# Substitutions at the interface between a nanobody and a Rieske domain protein

The starting design is a nanobody (VHH) set against a Rieske 2Fe-2S domain-containing protein from Mucilaginibacter. All structures and binding outcomes here come from computer prediction, and none has been measured.

Target sequence: MKGFTQIQGNIFVEPCKDCGERPVVEQQKGLFIVRCPKHDSHYQTKPGFVDINDWNLKNKVHTSLGATDTKPSKEAS

Starting nanobody: QVQLQESGGGVVGPGGSLRLACAFSGRTSGISNVAWFRQTPGEERDFVAAINFQLGLVSYGDFVEGRFTITRDNAKNTVNLQMNFLKPEDTADYYCAAKASPYGRPSELYWGQGTQVTVSS

Folding the sequences together gives this model.
């Protein structure tokens, strides 16, 4: 089984836009991929450094937390 | 926007140790990853070690074989590479690189100027 690293809950990551799963980090020969844990066909960052920023940009499907102004706080990130 | 300065290179005998430091300044709050690479004349740049600041994940090139350790010193804004049991094959220019992930923009990669490590008997 490949070594996936879970991303701690206090670190903000977008869920996978295709399935909603929280992404994981996979290491291949010293290179890292941020990816969906279940589906190889969903977005994966290019192998290299851990690039949570790229994952978030590619999986962002919301406008903001303020889409409903009645929620003043978030637990994560 | 990010400046990198390597230090700690030099000449040692086989089996010796050196500690390299990569100091970053400027807009350092956006740095997400730091890595070390090395290059010998006429060859491609080899990956040595990397550390991710968000997850604390580290990785090493295969040739490291447990001899090097990458660590972060947040108080000093540095990433260090402890190099033990050095071999003549480790002779190279060592470069640090930092990946910055500015809000709302693609990540950018910055390089230092390099520091020479020479291992000779």

Residues are numbered sequentially along each chain, without an antibody numbering scheme.

The nanobody surrounds target Phe49 with Asn33 and Ala35 from CDR1, Ala50 from CDR2, and Lys99 and Leu109 from CDR3. Its Asn33 hydrogen-bonds to the backbone of target Val50, a residue that binder Asn52 also rests against. Further along CDR2, Leu55 meets target Ile7, Leu57 covers target Thr5, Val25 and Phe32, and Ser59 lies against that phenylalanine while bonding to the backbone of target Gly30.

CDR3 faces a more polar patch. Binder Lys99 forms a salt bridge with target Asp51, and Ser107 hydrogen-bonds to the same aspartate. Binder Ser101 and Arg105 meet target Asn53, the latter through a backbone hydrogen bond.

Each trial modifies the baseline, the best design so far, and is compared with it.

## Trial 1: N33H+S59R+R105Y

With N33H+S59R+R105Y, predicted affinity falls and the baseline stays. The original residues bonded to target Val50, Gly30 and Asn53, respectively, but the variant has no reliable placement. Bulkier side chains may crowd these close polar contacts, although no single substitution can be blamed.

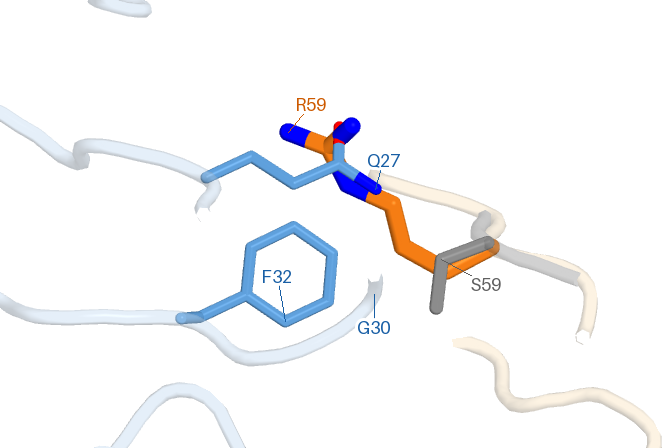
S59R overlaid on the earlier pose near target Gln27, Gly30 and Phe32, with the old side chain gray, the new one orange and target residues blue. The close-ups each come from a single predicted structure, whose polar contacts are dashed; a bond that most other predictions lack is treated as absent in the text.

## Trial 2: L57D

The L57D variant is predicted to bind more weakly and is dropped. Binder Leu57 covered target Thr5, Val25 and Phe32; with aspartate, the pose becomes uncertain. A carboxylate is costly to strip of water, and this largely nonpolar patch probably offers little in return.

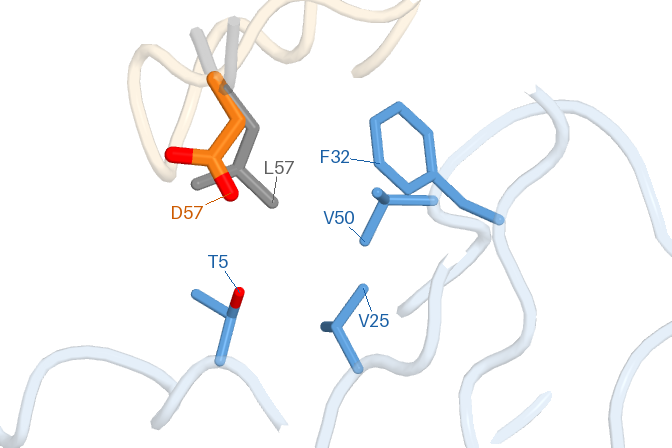
L57D beside target Thr5, Val25, Phe32 and Val50.

## Trial 3: L57H+S59N+S101N

L57H+S59N+S101N lowers predicted affinity, so the baseline is kept. Binder Leu57 and Ser59 both lay against target Phe32, and Ser101 against target Asn53. A more polar residue at 57 may weaken that packing, but the model cannot place the variant dependably and the effects are inseparable.

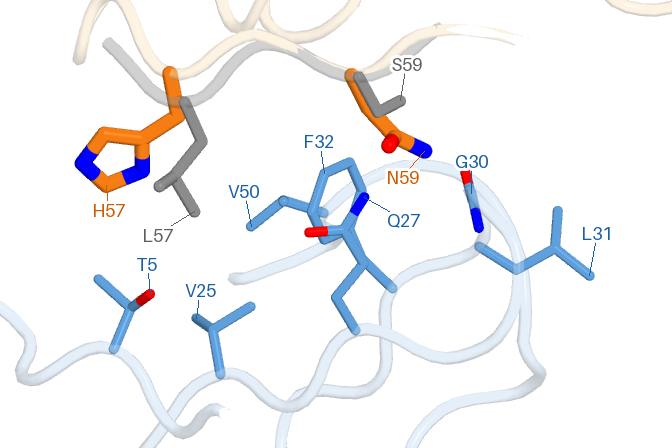
L57H and S59N overlaid on the earlier pose near target Val25, Gly30 and Phe32.

## Trial 4: L55P

Predicted binding weakens with L55P, which is set aside. Binder Leu55 reached target Ile7, whereas the proline variant finds no convincing pose. Proline has less reach and constrains the backbone, so it may both lose the hydrophobic contact and distort CDR2.

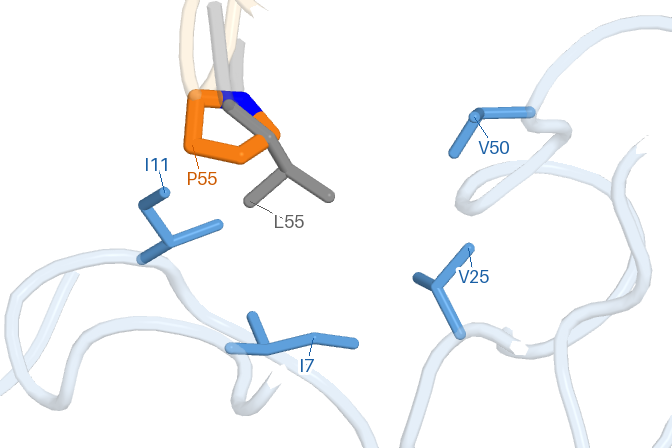
L55P near target Ile7, Ile11, Val25 and Val50.

## Trial 5: N52Y+S107T

The pair N52Y+S107T is predicted to bind more weakly, leaving the baseline in place. Binder Asn52 rested on target Val50, and Ser107 bonded to target Asp51. Tyrosine adds a large ring, while threonine keeps the hydroxyl but adds a methyl group. Either could crowd its site; the unsettled pose cannot show which.

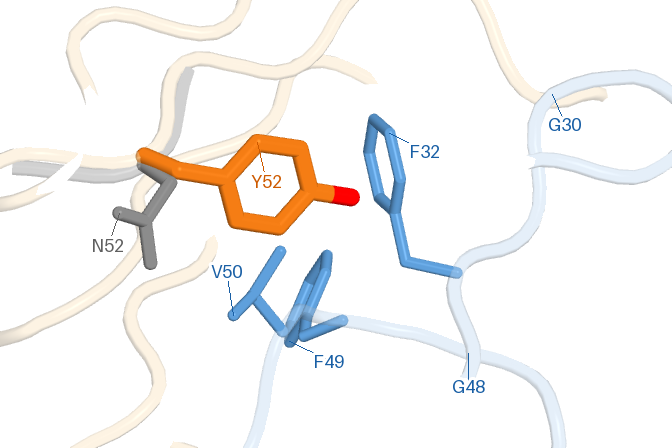
N52Y overlaid on the earlier pose near target Phe32, Phe49 and Val50.

## Trial 6: N52L

For N52L, predicted affinity falls, and the variant is discarded. Leucine might seem a natural partner for target Val50, yet no trustworthy pose emerges. The shape or hydrogen-bonding ability of binder Asn52 may matter more than hydrophobicity.

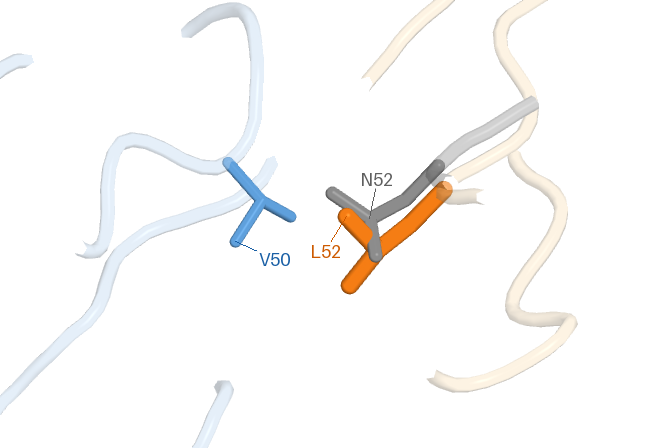
N52L beside target Val50.

## Trial 7: A35G

With A35G, predicted affinity rises sharply, and the variant becomes the baseline. Binder Ala35 pressed against target Phe49. Glycine only grazes the ring, which now also meets binder Phe37 and Ala97. Removing a methyl group apparently lets the ring settle further into a pocket, so less contact at one position allows better packing around it.

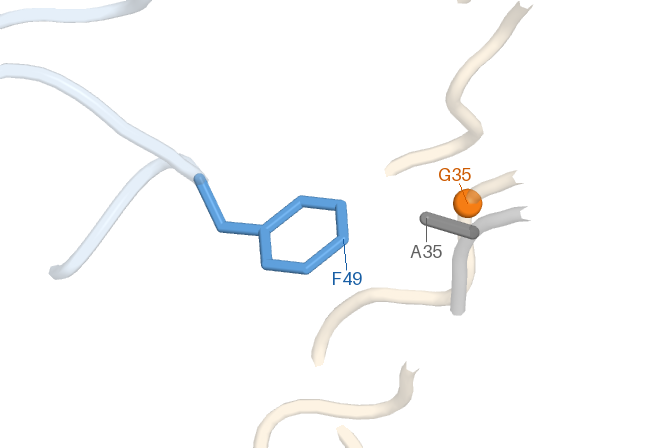
A35G next to target Phe49.

## Trial 8: P102S

P102S leaves predicted affinity essentially unchanged and is not adopted. Binder Pro102 only brushed target Asn53, and serine makes no lasting contact. Neighboring Ser101 also loses its packing on that asparagine, suggesting that this edge of CDR3 contributes little here.

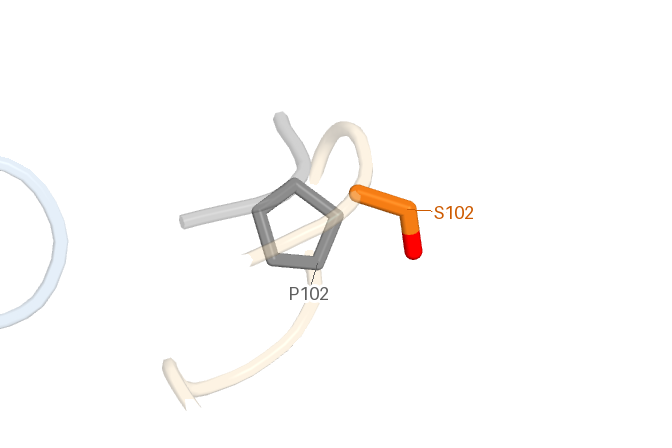
P102S, with the old binder overlaid on the new pose and no target residue close enough to draw.

## Trial 9: S32T+K99L+R105Q

S32T+K99L+R105Q is predicted to bind more tightly and becomes the baseline. Binder Leu99 packs against target Phe49 and Asp51 as lysine did, without the salt bridge. Binder Thr32 skims target Val50, as serine did, and now Asn53 too. Gln105 loses the arginine's backbone bond to Asn53.

Elsewhere, binder Asn52 bonds to the backbone of target Val50, and binder Gln54 to target Asn53. Binder Phe47 gains contact with target Phe32 as binder Leu57 loses it. Leucine at 99 plausibly makes a better wall for the aromatic pocket, but the gain belongs to the substitutions together.

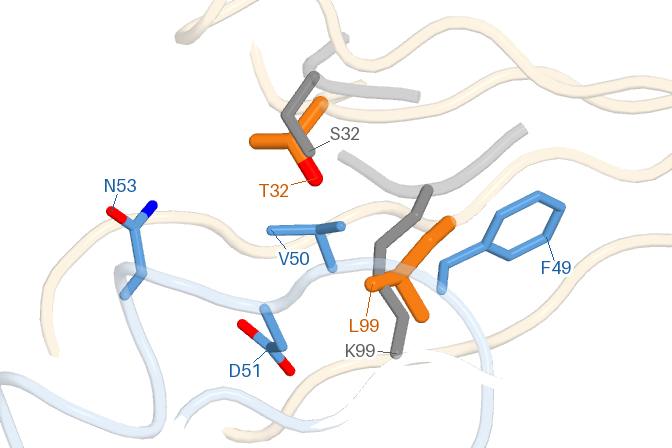
K99L and S32T near target Phe49, Val50, Asp51 and Asn53.

## Trial 10: G35L

G35L causes a steep fall in predicted affinity, so glycine is retained. Leucine contacts target Phe49 more fully than glycine, but binder Phe37 and Ala50 lose the ring, and contacts around CDR2 rearrange. The side chain probably occupies space that Phe49 needs, consistent with glycine also outperforming alanine.

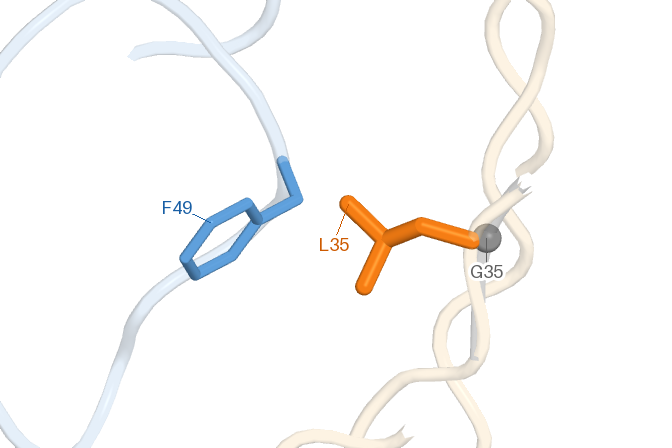
G35L beside target Phe49, with the old binder overlaid on the new pose.

## Trial 11: L57A+S107G

The L57A+S107G variant is predicted to bind much more weakly and is rejected. Alanine gives up the light contacts of binder Leu57 with target Thr5, Val25 and Val50, and glycine removes the hydroxyl that bonded to target Asp51. Binder Tyr103 gains packing on target Asn53, Asn56 and Leu57, apparently too little to compensate. Either truncation could dominate the loss.

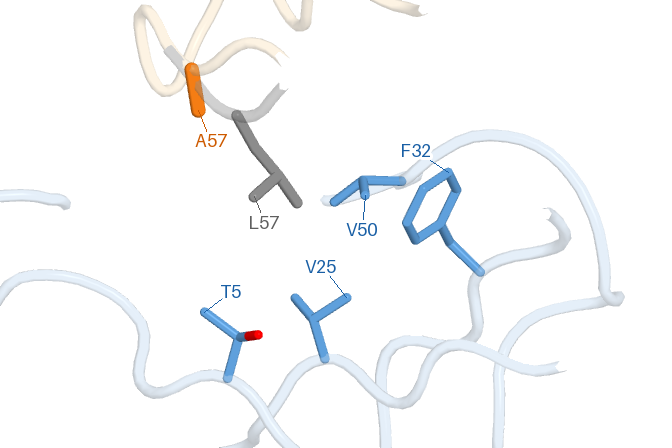
L57A near target Thr5, Val25, Phe32 and Val50.

## Trial 12: L55I+L57I+A97L

Predicted affinity falls with L55I+L57I+A97L, and the baseline holds. Binder Leu55, which in this baseline packs against target Ile11 and Ile52, gives way to an isoleucine with only glancing contacts. Binder Ile57 gains firmer contact with target Thr5 and Phe32. Binder Leu97 meets target Phe49 as alanine did, but binder Phe37 loses the ring. All these substitutions preserve hydrophobic character, so shape is the likely difficulty.

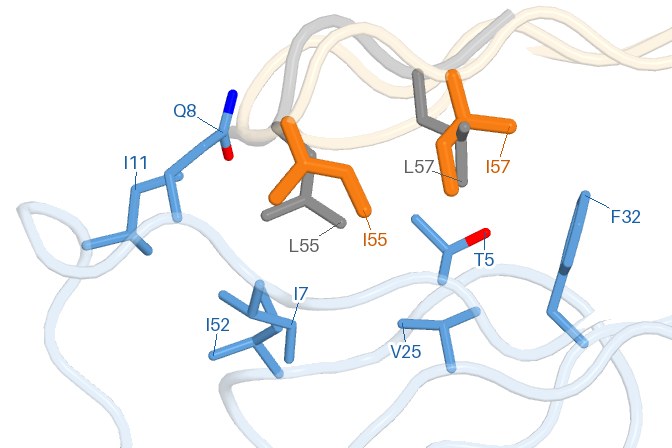
L55I and L57I among target Thr5, Ile7, Ile11, Phe32 and Ile52.

## Trial 13: P102S+E108V

With P102S+E108V, predicted affinity rises, and both substitutions enter the baseline. Serine, like proline, only brushes target Asn53, and neither residue at binder position 108 makes a persistent contact. Other contacts shift: binder Asn33 gains packing on target Val50, for example, while binder Phe37 loses target Phe49.

These changes do not clearly explain the gain. P102S was neutral on an earlier baseline, which hints at a role for E108V, perhaps through loop conformation or charge, but E108V is not tested alone.

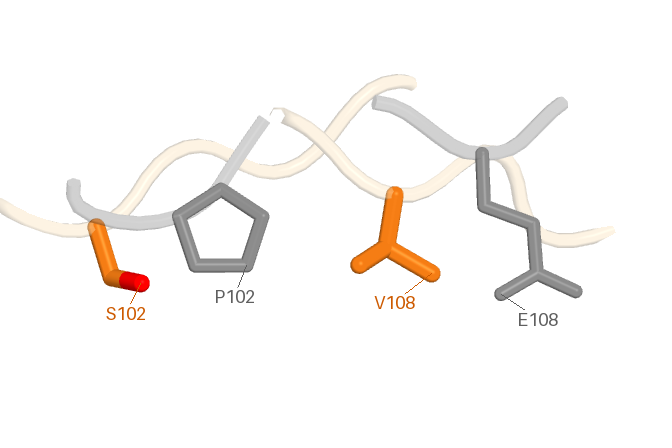
P102S and E108V, with no target residue close enough to draw.

## Trial 14: S102A+S107R

S102A+S107R greatly weakens predicted binding and is not kept. Binder Ser102 was peripheral, whereas Ser107 bonded to target Asp51 and Asn53. Arginine could in principle pair with aspartate, but it may be too long for a site that serine already reaches. This remains conjecture, since the variant has no well-defined pose.

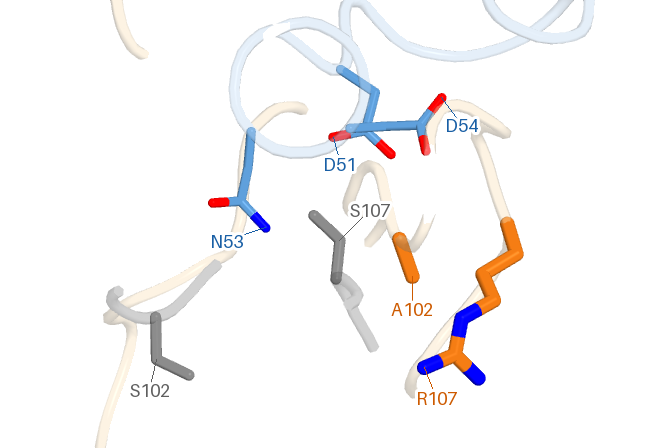
S107R and S102A overlaid on the earlier pose near target Asp51, Asn53 and Asp54.

## Trial 15: L55Q+S101L+L109F

Predicted affinity drops steeply with L55Q+S101L+L109F, so the baseline stands. The original residues packed against target Ile7, Asn53 and Phe49, respectively, and the variant cannot be placed with confidence. Glutamine brings a polar amide to a hydrophobic contact, while phenylalanine may overfill the Phe49 pocket.

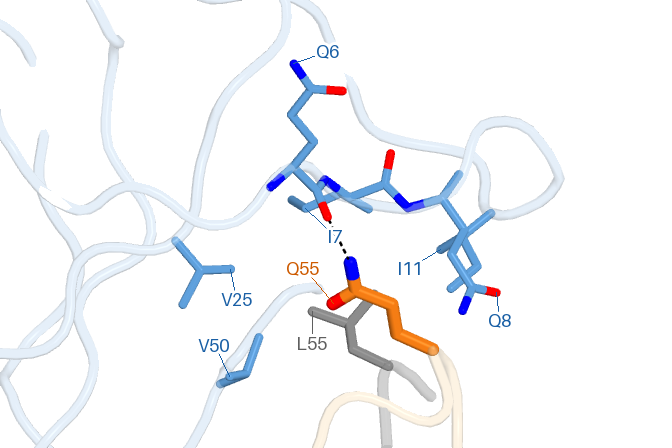
L55Q near target Ile7, Ile11, Val25 and Val50.

## Trial 16: S101L

S101L alone leaves predicted affinity about level and is not carried forward. Leucine packs against target Asn53 as serine did. Binder Pro106 gains contact with target Leu57, while binder Ser107 loses its bond to target Asp51, a seemingly even exchange. This tolerance points to L55Q, L109F or the combination as the cause of the preceding loss.

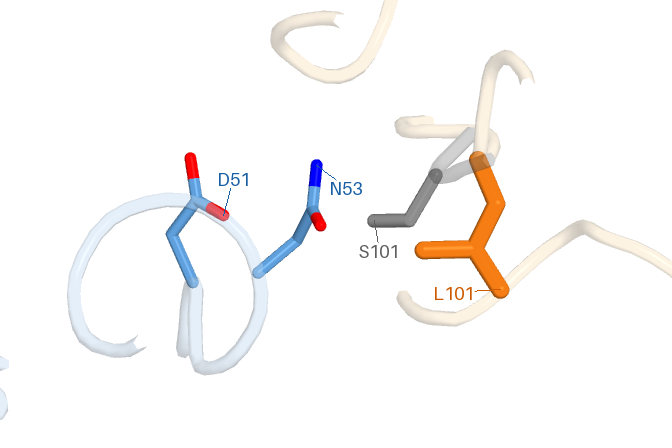
S101L beside target Asp51 and Asn53.

## Trial 17: S101I

The S101I variant is predicted to bind far more weakly and is dropped. The pose shifts, putting isoleucine against target Phe49 and Asp51 instead of Asn53. Binder Asn33 loses its packing on target Phe49 and Val50, along with its hydrogen bond. Since leucine is tolerated, the likely cause is isoleucine's branching close to the backbone rather than its size.

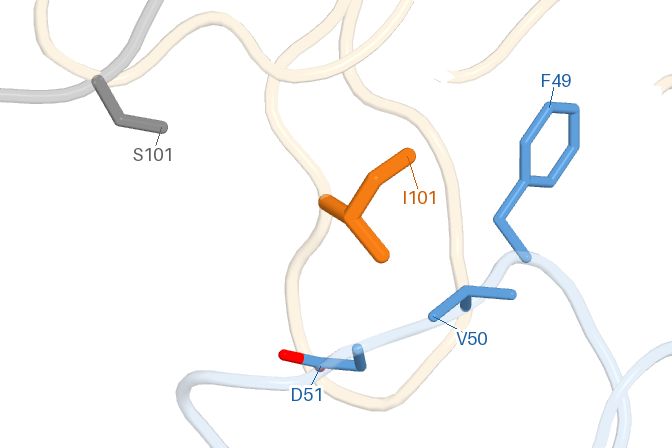
S101I near target Phe49, Val50 and Asp51, with the old binder overlaid on the new pose.

## Trial 18: T32E+N33Q

T32E+N33Q reduces predicted affinity markedly, and the baseline is unchanged. Binder Thr32 only skimmed target Val50, but Asn33 packed against Phe49 and Val50 and bonded to the latter's backbone. No dependable pose remains. Glutamine's extra methylene may misplace the amide, and glutamate may be repelled by target Asp51.

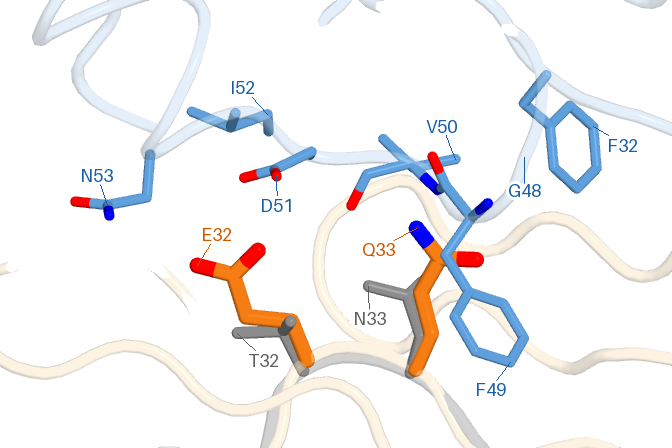
N33Q and T32E overlaid on the earlier pose near target Phe49, Val50 and Asp51.

## Trial 19: V34I+A97L

With V34I+A97L, predicted affinity falls, and neither substitution is kept. Binder position 34 still grazes target Phe49, position 97 still packs against it, and binder Ser59 gains a bond to target Gln27. The contacts do not explain the decline. A97L also appeared in trial 12, so crowding of the pocket is possible but unproven.

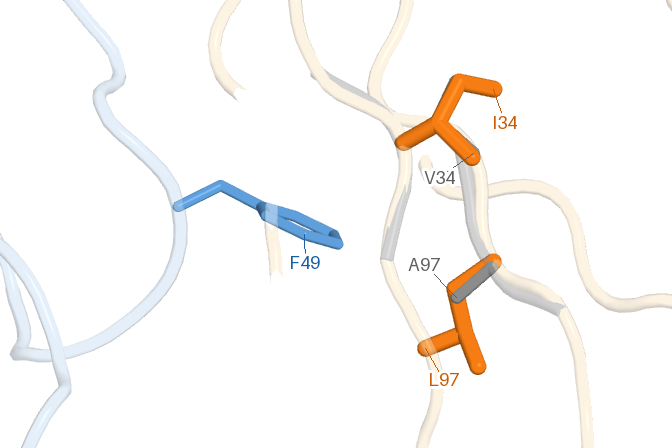
A97L and V34I around target Phe49.

## The final design

The best design is that of trial 13, carrying S32T+A35G+K99L+P102S+R105Q+E108V. It is predicted to bind much more tightly than the start, with moderate confidence in the modelled interface.

Final nanobody: QVQLQESGGGVVGPGGSLRLACAFSGRTSGITNVGWFRQTPGEERDFVAAINFQLGLVSYGDFVEGRFTITRDNAKNTVNLQMNFLKPEDTADYYCAALASSYGQPSVLYWGQGTQVTVSS

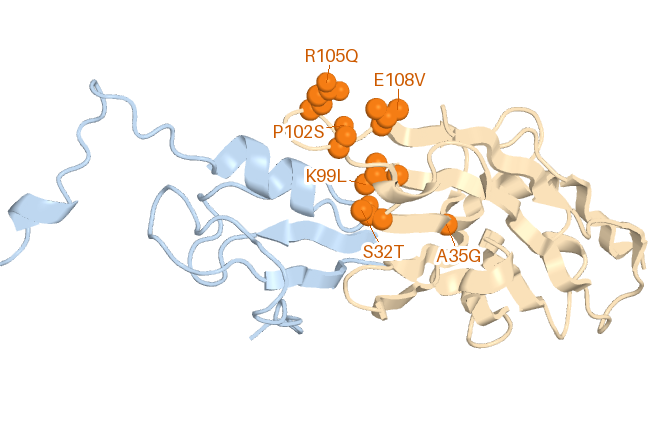
The final complex, with the target pale blue, the binder pale orange and side chains that differ from the start shown as orange spheres.

## What this target wants from a binder

Above all, the predictions favor room for target Phe49. The best pocket has glycine at binder position 35, small alanines at 50 and 97, and leucines at 99 and 109. Adding a side chain at 35 is disfavored, and the salt bridge from 99 appears dispensable.

Around this pocket, the predictions favor short polar side chains: binder Asn33 and Asn52 at target Val50, Ser59 at the target Gly30 backbone, and Ser107 at target Asp51 and Asn53. Every variant altering one of these is predicted to bind more weakly, although only position 52 is tested alone.

On the hydrophobic flank, they favor leucine at binder position 55 against target Ile7, and at 57 against target Thr5, Val25 and Phe32, with framework Phe47 resting on target Gly30 and Leu31. Proline at 55 and aspartate at 57 are best avoided. Near target Asn53, binder position 101 accepts serine or leucine, but the predictions argue strongly against isoleucine.